The target was a bacterial DUF488 domain-containing protein. Its binding site centred on a loop bearing both hydrophobic and charged side chains, bordered by a strand and by helices.

Target sequence: MIEVCIKRVYDGVSENDGMRILVDKLWPRGLKKENVPCDLWAKAVTPTPDLRKMFHEDPENNWTSFAAAYREELKASADLKALAQQIKAENPQRVTLLYAFKNKIRNHAVVLQEELQKLLQDA

The starting design was a helical minibinder of 64 residues: QSESERIALLYELFNIAFRAGRGEEFLALLKEASKRDPFFAEQLPFMRNRLRRLKAEEARRRKQ

The binder's third helix lay along the target loop around Val36 to Trp41, while its first helix reached target Asp79 and Gln86. All structures and effects on binding were computed, and none was tested experimentally. Each mutant was compared with its parent, the best design up to that point.

Lysine in place of Tyr11 weakened predicted affinity for the target. In the first helix, the tyrosine had hydrogen-bonded to the backbone of target Asp39 and rested against Asp39, Leu40 and Gln86. The mutant could not be placed reliably, but a flexible, charged chain was presumably a poor substitute for the ring.

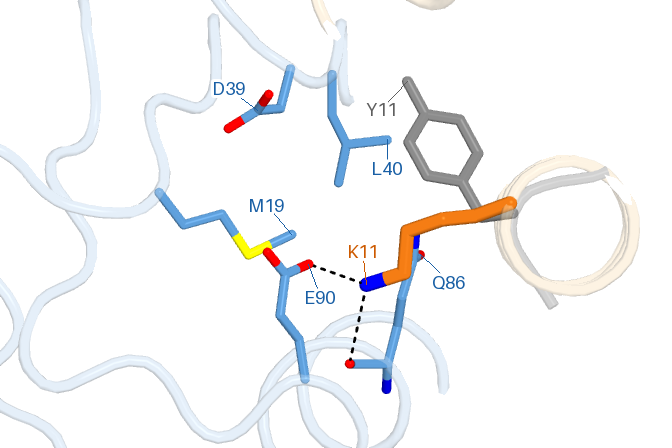
Lysine (orange) in place of Tyr11 (gray), with target Asp39, Leu40 and Gln86 in blue. These views use one predicted model apiece and draw its polar contacts as dashes; the text counts only contacts that most of the models share.

With tyrosine in place of Ser4, the binder was predicted to perform like the parent. This first-helix position exchanged a hydrogen bond to target Asp79 for one to Gln86 and added packing against Ala82 and Leu83. The gains and the loss may have cancelled, and serine was kept.

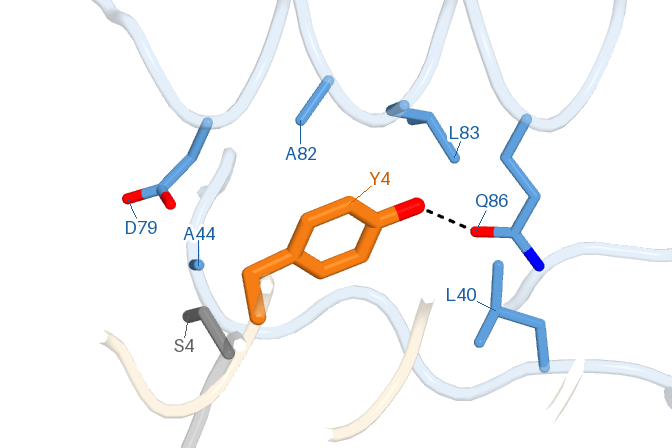
Tyrosine in place of Ser4, with target Asp79, Ala82, Leu83 and Gln86.

Where isoleucine stood in place of Asn49, modelled affinity fell sharply. The asparagine, in the third helix, had hydrogen-bonded to the backbone of target Val36 and touched Pro37. Isoleucine's side chain cannot form that bond, although the lack of a dependable model left the cause uncertain.

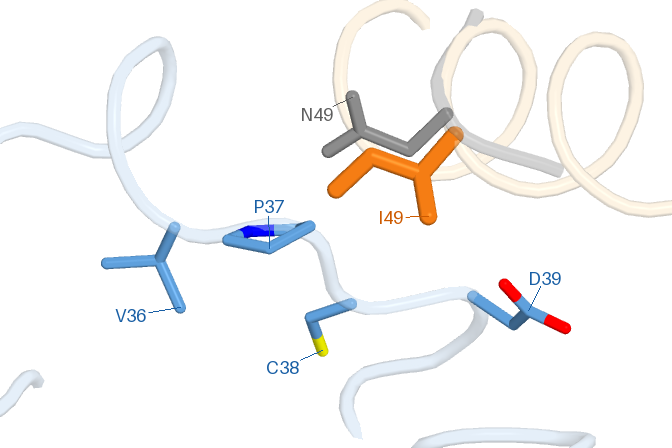
Isoleucine in place of Asn49, overlaid on the parent's pose, with target Val36 to Asp39.

Tryptophan in place of Phe46 greatly weakened predicted affinity. The phenylalanine had projected from the third helix to meet target Trp27, Cys38 and Trp41. No convincing bound arrangement emerged for the mutant, possibly because the larger ring fitted this hydrophobic patch poorly.

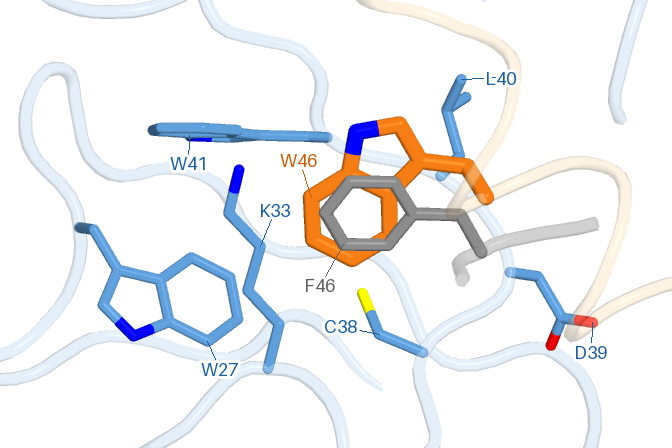
Tryptophan in place of Phe46, with target Trp27, Cys38 and Trp41.

The mutant with phenylalanine in place of Asn49 was predicted to outperform the parent by a wide margin. The hydrogen bond to target Val36 was lost, but the ring spread across Arg20, Val36, Pro37, Cys38 and Asp39. Binder Pro45 and Phe46 also reached target Val36, and binder Arg60 met target Glu15. A broad, flat face apparently suited this loop better than a small polar group. The change was carried forward.

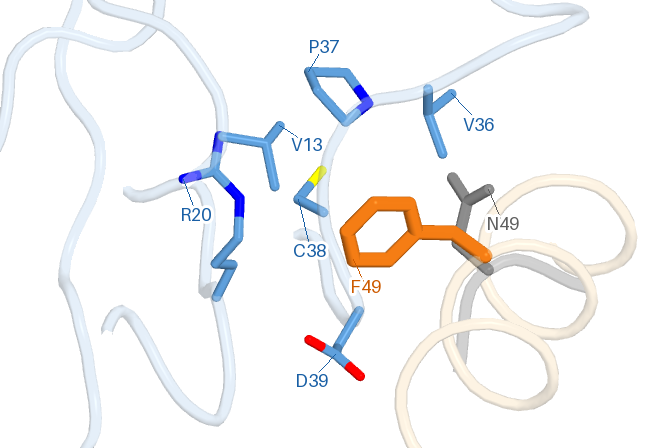
Phenylalanine in place of Asn49, with target Arg20 and Val36 to Asp39.

With isoleucine in place of Asn15, computed affinity was roughly preserved. The first-helix asparagine had made no persistent contact, whereas isoleucine lay against target Ala89 and Glu90. Binder Glu12 and Arg19 also engaged target Ala89, but binder Arg50 lost its salt bridge to target Asp39, perhaps offsetting the gains. The parent was retained.

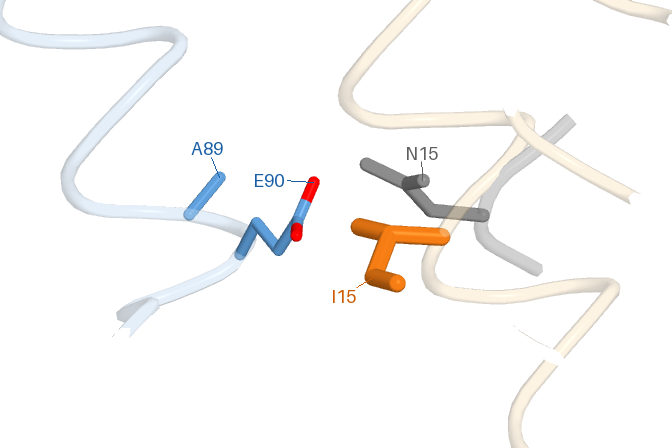
Isoleucine in place of Asn15, with target Ala89 and Glu90.

Valine in place of Phe49 weakened expected affinity. It still touched target Val36 and Cys38 but no longer reached Arg20, Pro37 or Asp39, and binder Pro45 lost contact with target Lys33 and Val36. The short side chain seemed unable to cover the surface that the ring had spanned.

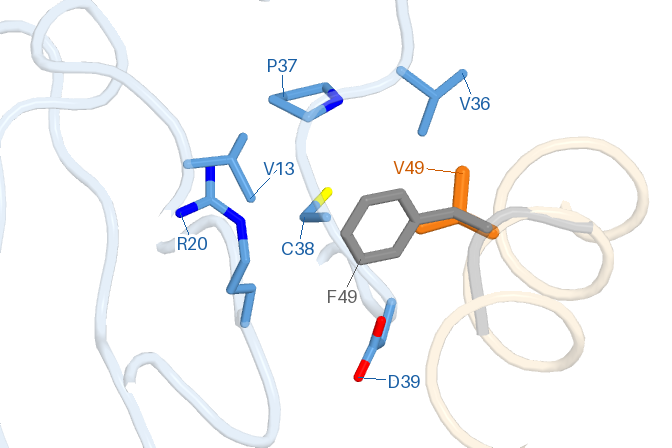
Valine in place of Phe49, with target Arg20 and Val36 to Asp39.

With leucine in place of Phe49, the binder was predicted to fall far short of the parent. Its position on the target was too uncertain to assign contacts. Leucine is larger than valine and also nonpolar, so hydrophobic bulk alone appeared insufficient to replace the ring's packing along the loop.

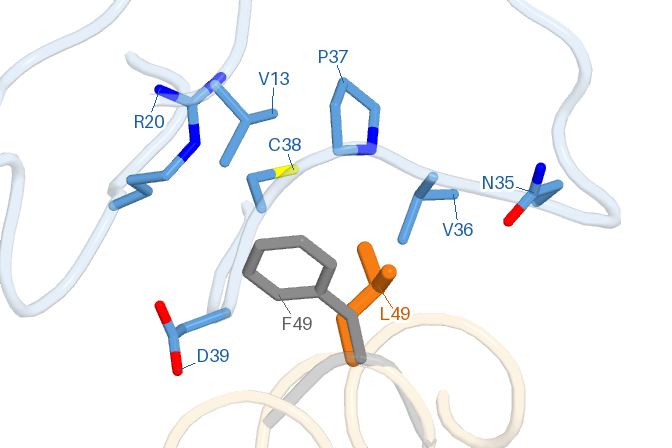
Leucine in place of Phe49, overlaid on the parent's pose, with target Arg20 and Asn35 to Asp39.

Where methionine stood in place of Phe49, modelled affinity dropped steeply. This mutant also lacked a trustworthy bound structure. Methionine offers length but is flexible, which suggested that the contacts with target Arg20 and the loop depended on a rigid, planar shape.

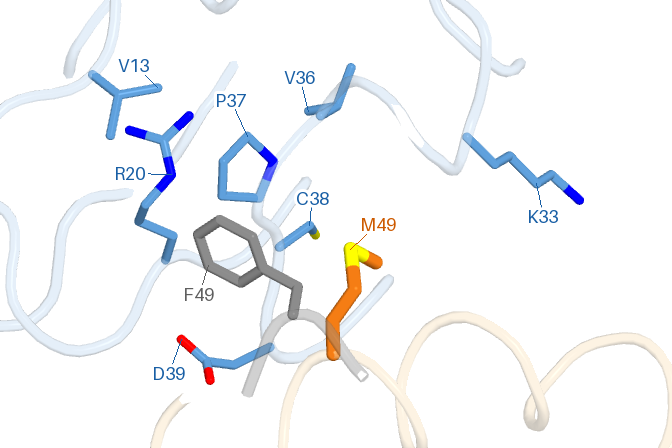
Methionine in place of Phe49, with target Arg20, Lys33 and Val36 to Asp39.

Serine in place of Phe46 weakened predicted affinity. In this parent the phenylalanine touched target Trp27, Val36, Cys38, Asp39, Leu40 and Trp41, of which serine kept only Cys38 and Asp39. Losing the packing against the tryptophans and their aliphatic neighbours probably accounted for the decline.

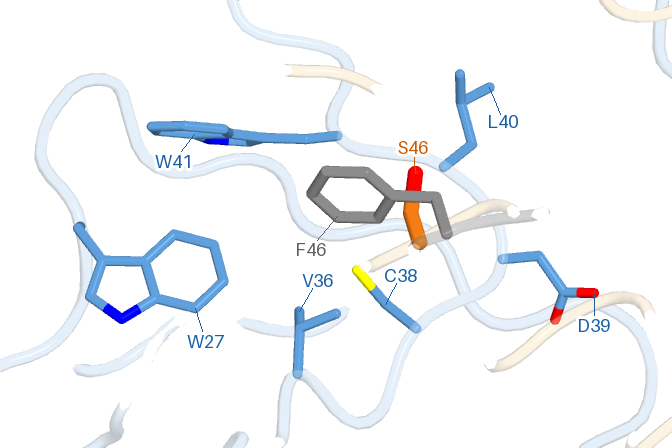
Serine in place of Phe46, with target Trp27, Cys38, Asp39 and Trp41.

Tryptophan in place of Phe46 was assessed again, now alongside binder Phe49, and the mutant was predicted to underperform the parent severely. Tryptophan touched the same target residues as phenylalanine, so the contacts did not explain the result. A strained fit of the larger ring remained one possibility.

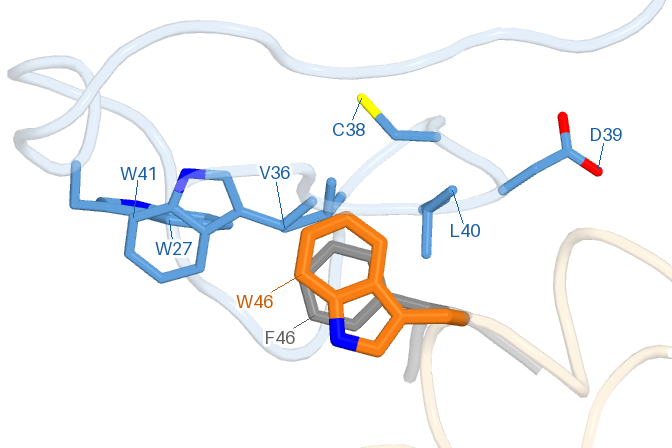
Tryptophan in place of Phe46, with target Trp27, Val36, Leu40 and Trp41.

With tyrosine in place of Phe49, computed affinity held about level. The ring retained target Arg20, Pro37, Cys38 and Asp39, losing only Val36. This supported the inference that an aromatic face mattered here, while the hydroxyl brought no evident benefit. Phenylalanine was kept.

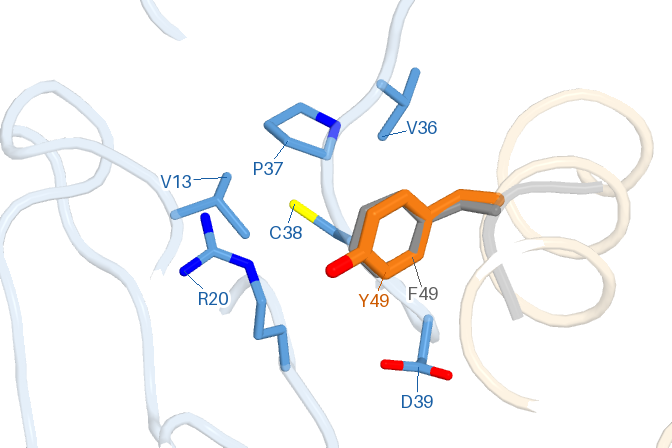
Tyrosine in place of Phe49, with target Arg20 and Val36 to Asp39.

Threonine in place of Arg50 improved predicted affinity. The third-helix arginine had formed salt bridges with target Asp39 and Glu90, whereas threonine hydrogen-bonded to Asp39. Binder Ser4, Ala8 and Asn15 gained packing against target Asp79, Gln86 and Glu90, respectively, although binder Tyr11 and Pro45 lost contact with target Leu40 and Lys33. The compact side chain may have let the first helix settle against the target while still giving Asp39 a polar partner. This mutant became the parent.

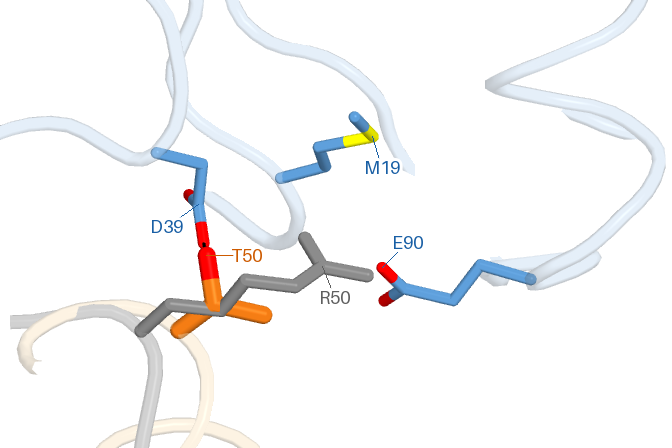
Threonine in place of Arg50, with target Met19, Asp39 and Glu90.

Methionine in place of Phe49, assessed in the binder carrying Thr50, was predicted to underperform the parent. Of the ring's target contacts only Pro37 survived, and binder Pro45 and Phe46 both parted from target Val36. The ring therefore seemed to support its neighbours' packing as well as its own.

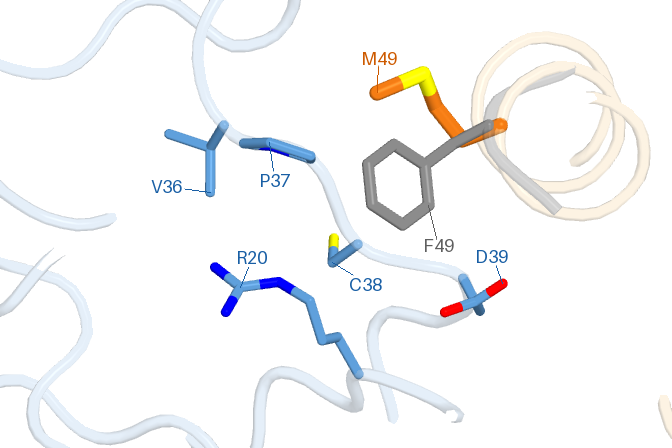
Methionine in place of Phe49, with target Arg20 and Val36 to Asp39.

Where asparagine stood in place of Thr50, modelled affinity declined. Asparagine touched target Asp39 without forming threonine's hydrogen bond, and binder Leu54 lost contact with target Glu90. Being small and polar was apparently not enough, and the placement of the hydroxyl probably mattered.

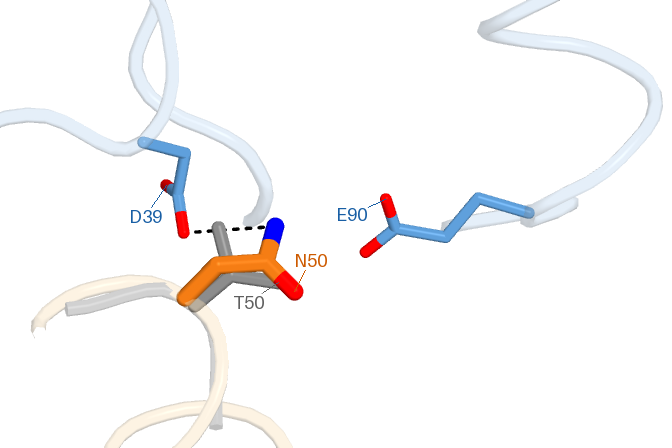
Asparagine in place of Thr50, with target Asp39 and Glu90.

Lysine in place of Arg60 left expected affinity essentially as it was. Near the end of the third helix, lysine preserved the salt bridge to target Glu15 but not arginine's packing against it. Either positive side chain appeared adequate, and arginine stayed.

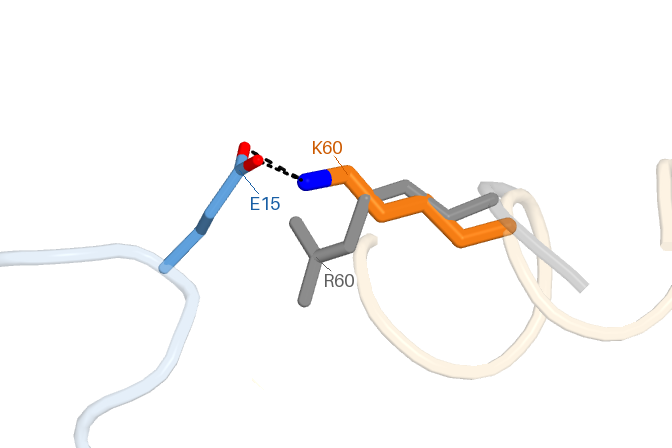
Lysine in place of Arg60, with target Glu15.

Tyrosine in place of Ser4 was reassessed with binder Phe49 and Thr50 present, and was predicted to underperform the parent. It again traded target Asp79 for Ala82, Leu83 and a hydrogen bond to Gln86. This time binder Ala8 and Leu54 lost their contacts with target Gln86 and Glu90, despite third-helix gains at target Lys33 and Glu34. The bulky ring may have disturbed a fit that the starting design had lacked.

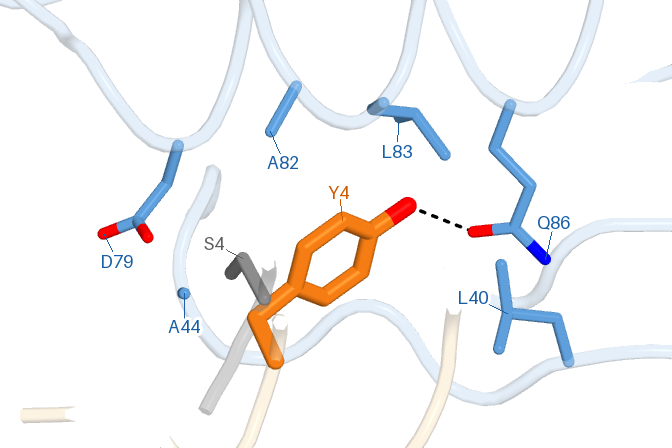
Tyrosine in place of Ser4, with target Asp79, Ala82, Leu83 and Gln86.

Where isoleucine stood in place of Asn15 in the parent carrying Thr50, predicted affinity climbed. Both side chains lay against target Glu90, and the contact differences arose elsewhere. Binder Tyr11 shifted its hydrogen bond from the backbone of target Asp39 to Glu90 and gained packing against Met19, while binder Arg19 and Leu54 lost contacts with target Ala89 and Glu90, respectively. The same change had been neutral alongside binder Arg50, so its benefit appeared to depend on the residue at position 50. It was carried forward.

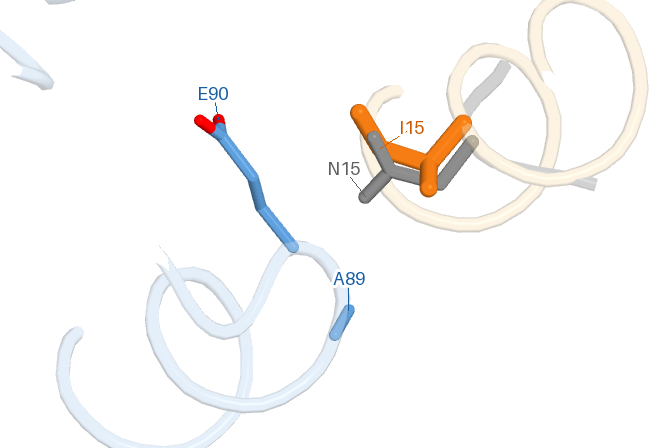
Isoleucine in place of Asn15, with target Ala89 and Glu90.

The best design thus carried isoleucine in place of Asn15, phenylalanine in place of Asn49 and threonine in place of Arg50. Its interface was modelled with confidence, and it was predicted to bind far better than the starting design.

Final sequence: QSESERIALLYELFIIAFRAGRGEEFLALLKEASKRDPFFAEQLPFMRFTLRRLKAEEARRRKQ

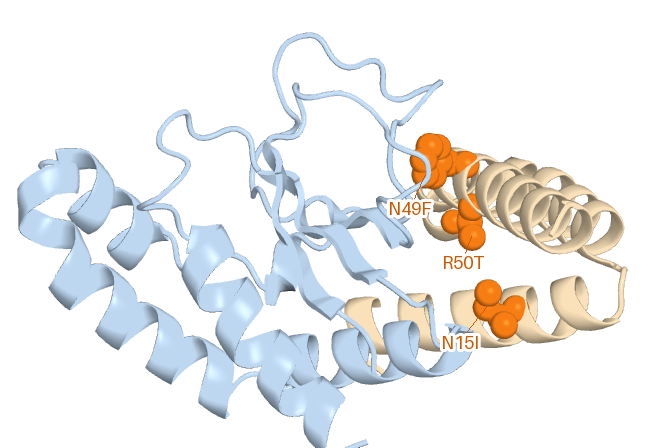
The final complex, with the target pale blue, the binder pale orange and side chains differing from the start as orange spheres.

Overall, the predictions favoured a binder that laid two aromatic rings from its third helix against the target loop. Position 46 called for phenylalanine beside target Trp27 and Trp41, and position 49 for phenylalanine or tyrosine across target Arg20 and Pro37 to Asp39. At binder position 50, threonine hydrogen-bonding to target Asp39 was preferred, while position 60 accepted arginine or lysine opposite target Glu15. In the first helix, the favoured set was serine at 4, tyrosine at 11 and, once Thr50 was present, isoleucine at 15. The predictions argued against tryptophan or serine at binder position 46, aliphatic side chains or asparagine at 49, lysine at 11 and tyrosine at 4. At position 50 they disfavoured both asparagine and arginine, despite the latter's salt bridges to the target.